# Antibody Fv variants against a Streptomyces DUF2188 domain-containing protein

Target, the DUF2188 domain-containing protein: MRVNKYAVTLDNGDVIRTSGTRNEAHARQIIEQHIKDGTSAQSAGRPSADSTDERCAGRTIDSIQLVERGRWG

Starting Fv, numbered sequentially along each chain: VH: EVQLVQSGAEVKKPGSSVKVSCKASGGTFQLYRISWVRQAPGQGLEWMGGIKLIFDTINYAQKFQGRVTITADESTSTAYMELSSLRSEDTAVYYCARLYSSTPDSLSWGQGTLVTVSS VL: NFMLTQPHSVSESPGKTVTISCTRSSGSFDGDGVYWYQQRPGSAPTTVIYRNFFRPSGVPDRFSGSIDSSSNSASLTISGLKTEDEADYYCQSYDRSLGTAVFGGGTKLTVL

This is the structural model for those sequences.
Amino acid sequence: MRVNKYAVTLDNGDVIRTSGTRNEAHARQIIEQHIKDGTSAQSAGRPSADSTDERCAGRTIDSIQLVERGRWG
Amino acid sequence: EVQLVQSGAEVKKPGSSVKVSCKASGGTFQLYRISWVRQAPGQGLEWMGGIKLIFDTINYAQKFQGRVTITADESTSTAYMELSSLRSEDTAVYYCARLYSSTPDSLSWGQGTLVTVSS
Amino acid sequence: NFMLTQPHSVSESPGKTVTISCTRSSGSFDGDGVYWYQQRPGSAPTTVIYRNFFRPSGVPDRFSGSIDSSSNSASLTISGLKTEDEADYYCQSYDRSLGTAVFGGGTKLTVL
């Protein structure tokens, strides 16, 4: 299956570059799961090794834009 | 429950390359942070690098920068580590591991892959 | 960018309590966290403490972790020592600025 890169704009205007997803709906699903997981970890006071985890916690997705069509992955 | 299953042992000559695979089952692979850790005989654990697929984030330990390449294939839920220009001191057990997760049930280590570099 | 220093070996008798230290050379464990791994001979490591003091499912509560910010150190404490606890123990932390991880040199625990 082809995987693509998407720019995900959050409700605070922050833009997160993503890869490894097949279409916009897939990108939304994965980033929503990431936000939910990060929110739960933040509530538990757990450290994160990735600053992107912290940028997404408590946010919602405003828009998703295809940036680059990928190869068959 | 996440399981990580690695490819089998390899015997390599100096100057060649090795590519070790790490197949994940369970969970959402795009959100995994997979690390590669090696252990030479009688030695400690040494972190080599890691990848998080959804953010296309790949980091390498400085010692291995330029010799190690970490990749992932979403369609097969498999991460790869390739080490080039092999030397005898690269003889080690190579582990893939999920060392960090916001979900504790998904912390796991692969079984290890012995890579022997000899002439 | 930093080192984690562990004692080379510790020993203690069955039923007693042992503490394995992990000292960070620069920066702090605050935010970066500390993880502890057990490795029995011939086996892959397993996680016994994640995120400073949490235990994965299946790890007995006699394993505990702590951080002392004043000495920039972390500790793994094992109470009620059993012979099966004889293993190598590694601490690990992250360098969040570089996105990299660092392991301590490991501690051999002997249960006499």

All structures and binding outcomes here are computed predictions, not measurements.

## Step 1: light-chain G33R

Light-chain G33R ranks far lower than the starting parent sequence. Gly33 in CDR-L1 has no steady target contact, and the Arg variant cannot be placed reliably. No lost contact explains this, though a bulky side chain may not fit here.

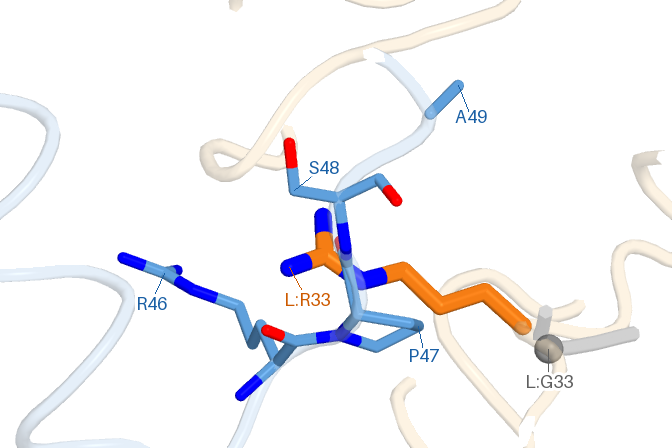
Light-chain G33R overlaid on the parent pose, with the old residue gray, the new one orange and target Arg46 to Ala49 blue. The close-ups each come from a single predicted structure, whose polar contacts are dashed; only those that persist from model to model count as bonds in the text.

## Step 2: heavy-chain Q30S

Heavy-chain Q30S also ranks far lower. Gln30 in CDR-H1 rests against target Ile30, on a helix, whereas Ser leaves the pose uncertain. Serine is probably too short to cover that hydrophobic side chain.

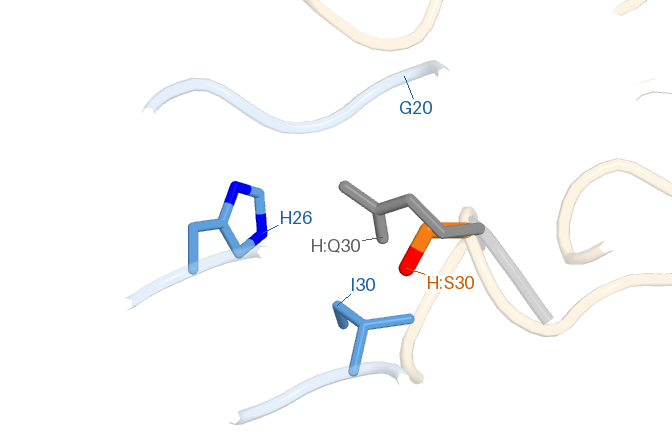
Heavy-chain Q30S overlaid on the parent pose, with target Gly20, His26 and Ile30.

## Step 3: heavy-chain Y100S

With heavy-chain Y100S, the rank is about unchanged, and the parent sequence stays. Tyr100 in CDR-H3 lies against target Ser48, while Ser only grazes target Ala49. The aromatic ring seems to add little along this loop.

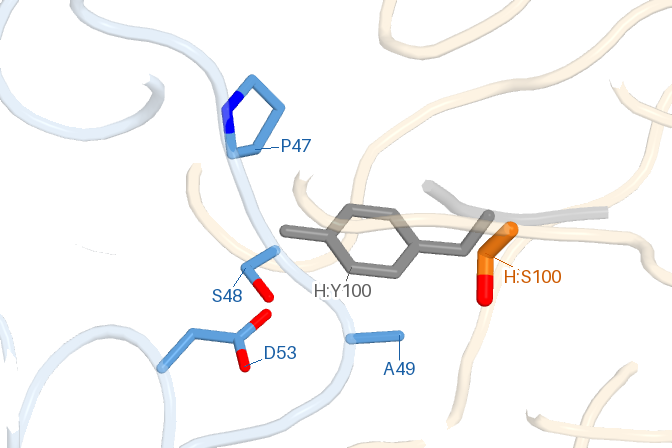
Heavy-chain Y100S beside target Pro47, Ser48, Ala49 and Asp53.

## Step 4: heavy-chain T103K

Heavy-chain T103K ranks higher and enters the parent sequence. Thr103 in CDR-H3 hardly reaches target Asp37, but Lys lies against it and forms a salt bridge. Neighboring heavy-chain Pro104 also gains contact with target Arg46. A long, positive side chain likely suits this acidic spot on the helix.

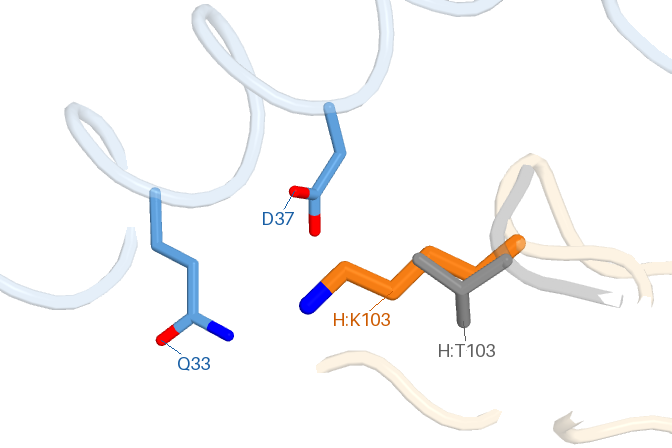
Heavy-chain T103K with target Gln33 and Asp37.

## Step 5: light-chain R51H

The light-chain swap R51H ranks higher and is kept. Arg51 in CDR-L2 contacts target Pro47, and His keeps that contact while adding target Arg46. A compact, mostly neutral ring may sit more easily beside the positive target residue in this background.

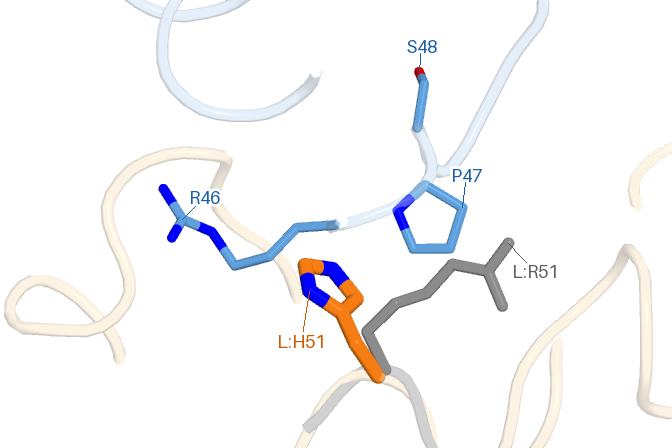
Light-chain R51H with target Arg46, Pro47 and Ser48.

## Step 6: heavy-chain Q30S

On the updated parent sequence, heavy-chain Q30S again ranks far lower. Gln30 now hydrogen-bonds to the backbone of target Gly20 as well as touching target Ile30. The Ser variant has no dependable pose, which again suggests that this position needs reach.

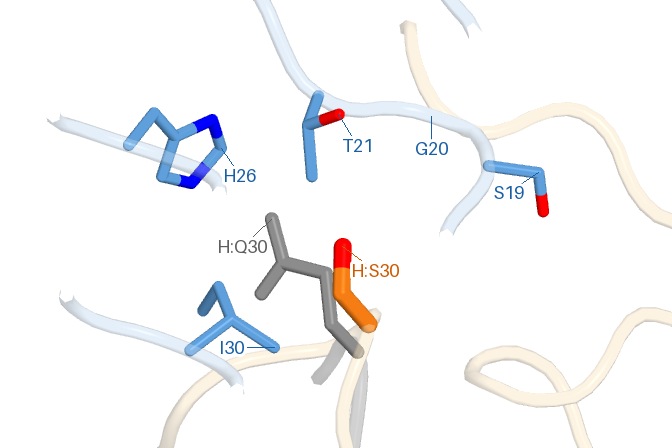
Heavy-chain Q30S near target Ser19 to Thr21, His26 and Ile30.

## Step 7: light-chain G31R

Light-chain G31R ranks about level with the parent sequence and is not kept. Gly31 in CDR-L1 makes no lasting contact, and Arg merely brushes target Pro47 and Ser48. Elsewhere, heavy-chain Asp56 loses contact with target Ser19. The new side chain appears too peripheral to matter much.

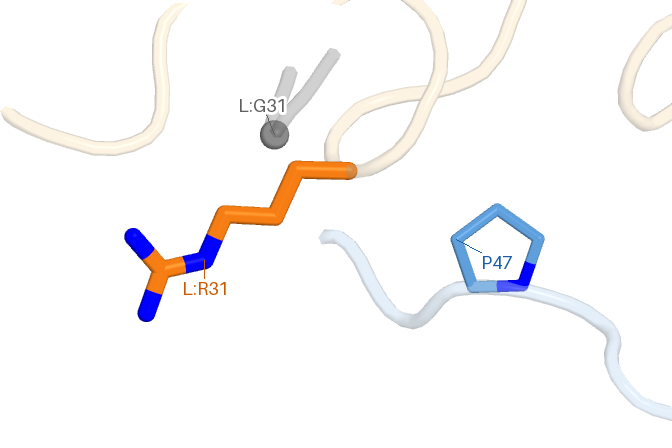
Light-chain G31R beside target Pro47.

## Step 8: heavy-chain F55S

Heavy-chain F55S ranks far lower. Phe55 in CDR-H2 nestles among target Ile16, Ile31, His34 and Thr52, between a strand and helices. With Ser, the complex is not reliably predicted. A small polar group would presumably leave this largely hydrophobic pocket unfilled.

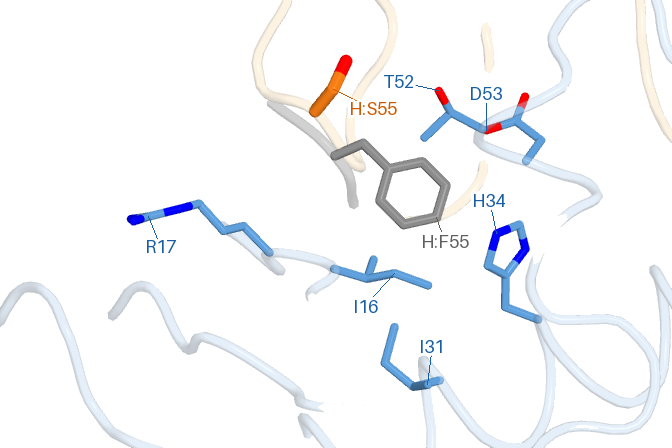
Heavy-chain F55S among target Ile16, Ile31, His34 and Thr52.

## Step 9: heavy-chain I54W, light-chain H51W and F54H

Together, heavy-chain I54W and light-chain H51W and F54H rank far lower. In the parent sequence, heavy-chain Ile54 fits against target Thr18, Ile30 and Ile31, with a backbone-to-backbone hydrogen bond to target Ser19. Light-chain His51 meets target Arg46 and Pro47, and light-chain Phe54 also covers that Arg46.

The variant's placement is uncertain. Tryptophan could overcrowd either site, but no single swap can be blamed.

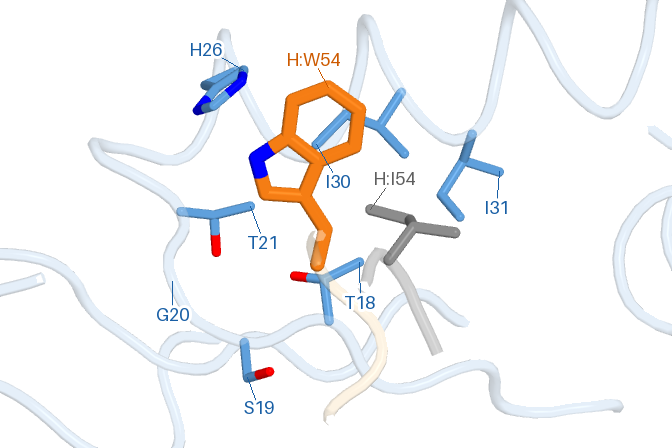
Heavy-chain I54W with target Thr18, Ser19, Ile30 and Ile31.

## Step 10: heavy-chain L53I, light-chain G31R and H51R

Combining heavy-chain L53I with light-chain G31R and H51R ranks higher, and all three carry forward. Heavy-chain Leu53 touches target Gly20 and makes a backbone hydrogen bond to target Ser19, whereas Ile only skims Ser19. Light-chain Arg31 brushes target Ala49, where Gly had no steady contact. Like His, the restored light-chain Arg51 lies against target Arg46, but it trades packing with target Pro47 for a hydrogen bond to that residue's backbone.

Elsewhere, heavy-chain Lys52 moves its salt bridge from target Asp53 to Asp50, and heavy-chain Glu74 gains contact with target Gly20. Heavy-chain Tyr100 loses its hydrogen bond to target Pro47 and its contact with target Ala49. The benefit may come from this wider rearrangement and cannot be assigned to one swap.

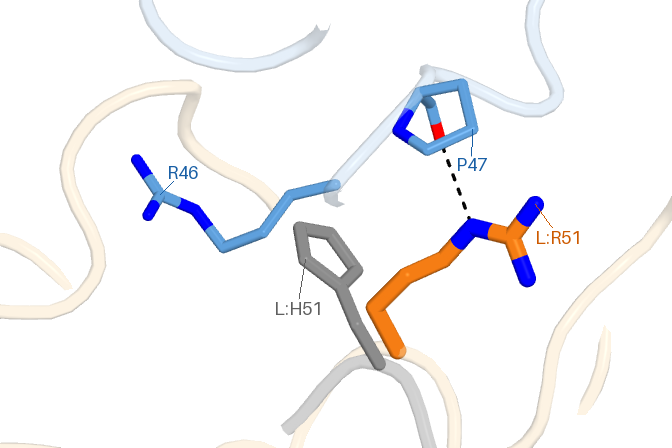
Light-chain H51R with target Arg46 and Pro47.

## Step 11: heavy-chain F55S, light-chain R31G and R96K

Heavy-chain F55S with light-chain R31G and R96K ranks far lower. In the parent sequence, heavy-chain Phe55 contacts target Ile16, His34 and Thr52, while light-chain Arg31 grazes target Ala49. Light-chain Arg96 in CDR-L3 hydrogen-bonds to the backbone of that Ala49 and forms a salt bridge with target Glu54.

No trustworthy pose emerges. Given step 8, F55S could account for the drop alone, so the light-chain effects remain unknown.

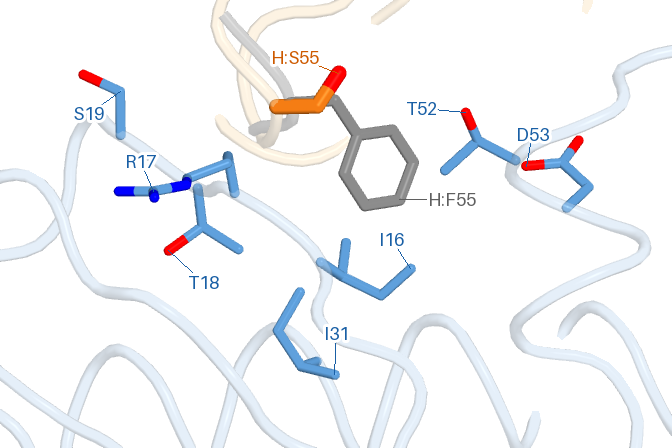
Heavy-chain F55S overlaid on the parent pose, with target Ile16, Ile31 and Thr52.

## Step 12: heavy-chain F55K

Heavy-chain F55K ranks far below the parent sequence. It removes the ring lying against target Ile16, His34 and Thr52, and the new contacts cannot be read with confidence. Lys, like Ser, is a poor substitute, suggesting that the pocket favors nonpolar bulk over length alone.

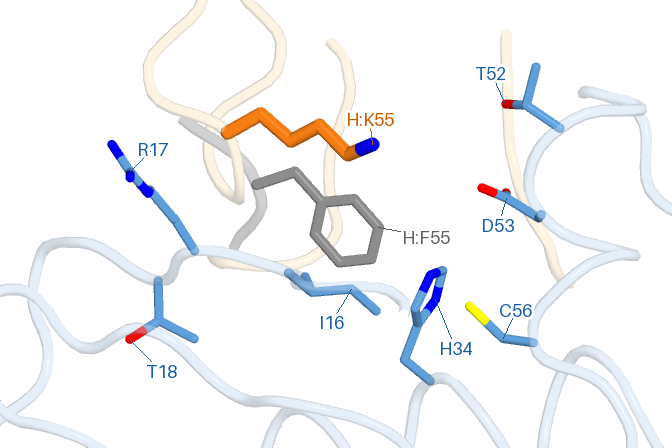
Heavy-chain F55K among target Ile16, His34, Thr52 and Asp53.

## Step 13: light-chain Y50N

Light-chain Y50N ranks lower and is dropped. The framework residue Tyr50 lies against target Arg46, which Asn scarcely reaches. A broad aromatic face probably supports the arginine better than a short amide does.

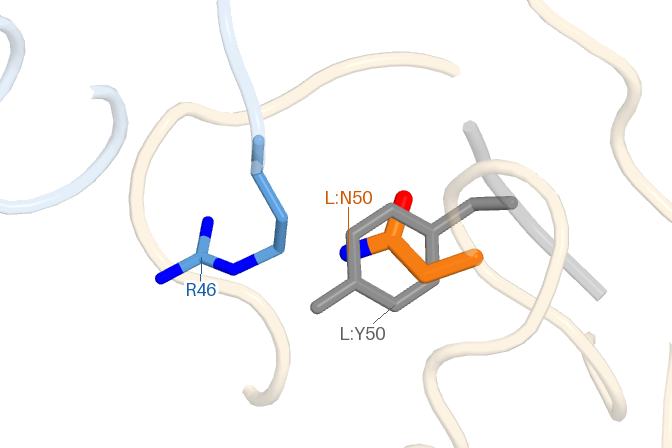
Light-chain Y50N beside target Arg46.

## Step 14: heavy-chain I54H

With heavy-chain I54H, the design ranks far lower. Ile54 contacts target Thr18, Ile30 and Ile31 while pairing its backbone with target Ser19, and the His variant has no reliable placement. A polar ring likely fits this hydrophobic seam poorly, and a preference for an aliphatic shape would also fit step 9.

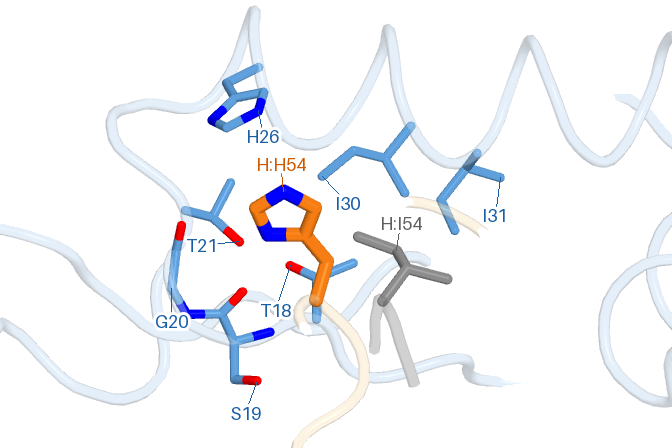
Heavy-chain I54H with target Thr18, Ser19, Ile30 and Ile31.

## Step 15: heavy-chain Q30L

Heavy-chain Q30L ranks higher and joins the parent sequence. Leu gives up Gln's hydrogen bond to the backbone of target Gly20 and instead sits against both that glycine and target Ile30. Alongside the Ser results, this suggests that size and nonpolar surface matter more here than hydrogen bonding.

Contact with target Ile31 passes from heavy-chain Ile54 to Phe55. Heavy-chain Asp56 loses its salt bridge to target Lys5, and heavy-chain Glu74 no longer rests on target Val3.

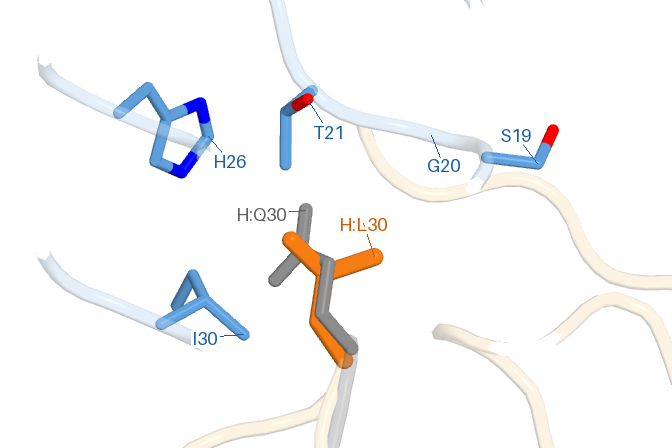
Heavy-chain Q30L near target Gly20, His26 and Ile30.

## Step 16: heavy-chain K52N

Heavy-chain K52N ranks far lower and is not kept. Lys52 in CDR-H2 lies against target Asp50 and forms a salt bridge with it, while the Asn variant gives only a doubtful pose. Losing both charge and reach beside this acidic patch is the likely cause.

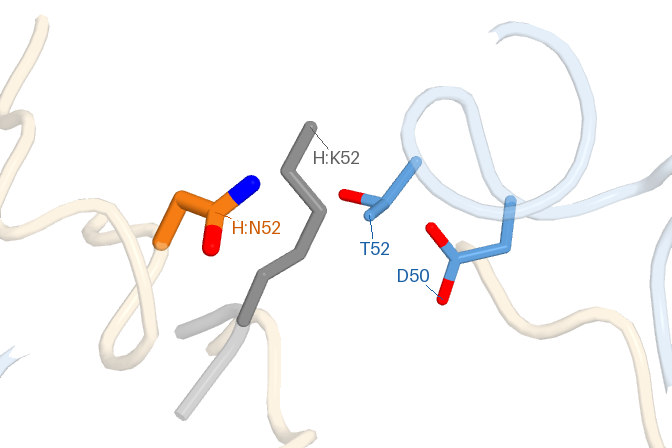
Heavy-chain K52N with target Asp50 and Thr52.

## The best design and what the target favors

The best design carries heavy-chain Q30L, L53I and T103K with light-chain G31R. It ranks far higher than the start, and its interface is confidently predicted.

Final Fv: VH: EVQLVQSGAEVKKPGSSVKVSCKASGGTFLLYRISWVRQAPGQGLEWMGGIKIIFDTINYAQKFQGRVTITADESTSTAYMELSSLRSEDTAVYYCARLYSSKPDSLSWGQGTLVTVSS VL: NFMLTQPHSVSESPGKTVTISCTRSSGSFDRDGVYWYQQRPGSAPTTVIYRNFFRPSGVPDRFSGSIDSSSNSASLTISGLKTEDEADYYCQSYDRSLGTAVFGGGTKLTVL

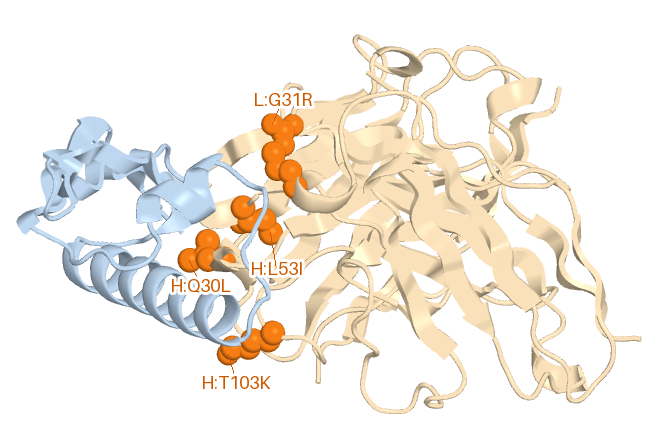
The final complex, with the target pale blue, the binder pale orange and side chains that differ from the start as orange spheres.

The predictions favor a hydrophobic center against the target's strand and helix. Heavy-chain Leu30, Leu31 and Ile54 gather around target Ile30, the Ile54 backbone pairs with target Ser19, and aromatic heavy-chain Phe55 fills the pocket by target Ile16 and His34.

Around this center, they favor long, positive side chains facing acids. Heavy-chain Lys52 pairs with target Asp50, and heavy-chain Lys103 with target Asp37. The modelled bridges from heavy-chain Arg33 to target Asp50 and Asp53, and from light-chain Arg96 to target Glu54, fit this pattern but are not tested alone. Target Arg46 appears to prefer an aromatic partner at light-chain position 50.

Heavy-chain position 100 and light-chain position 31 tolerate the swaps tried, and light-chain position 51 takes His or Arg depending on the background. In the heavy chain, the predictions disfavor shortening position 30 to Ser, putting polar residues at 54 or 55, and replacing Lys52 with a short neutral residue. In the light chain, they disfavor a bulky Arg in place of Gly33.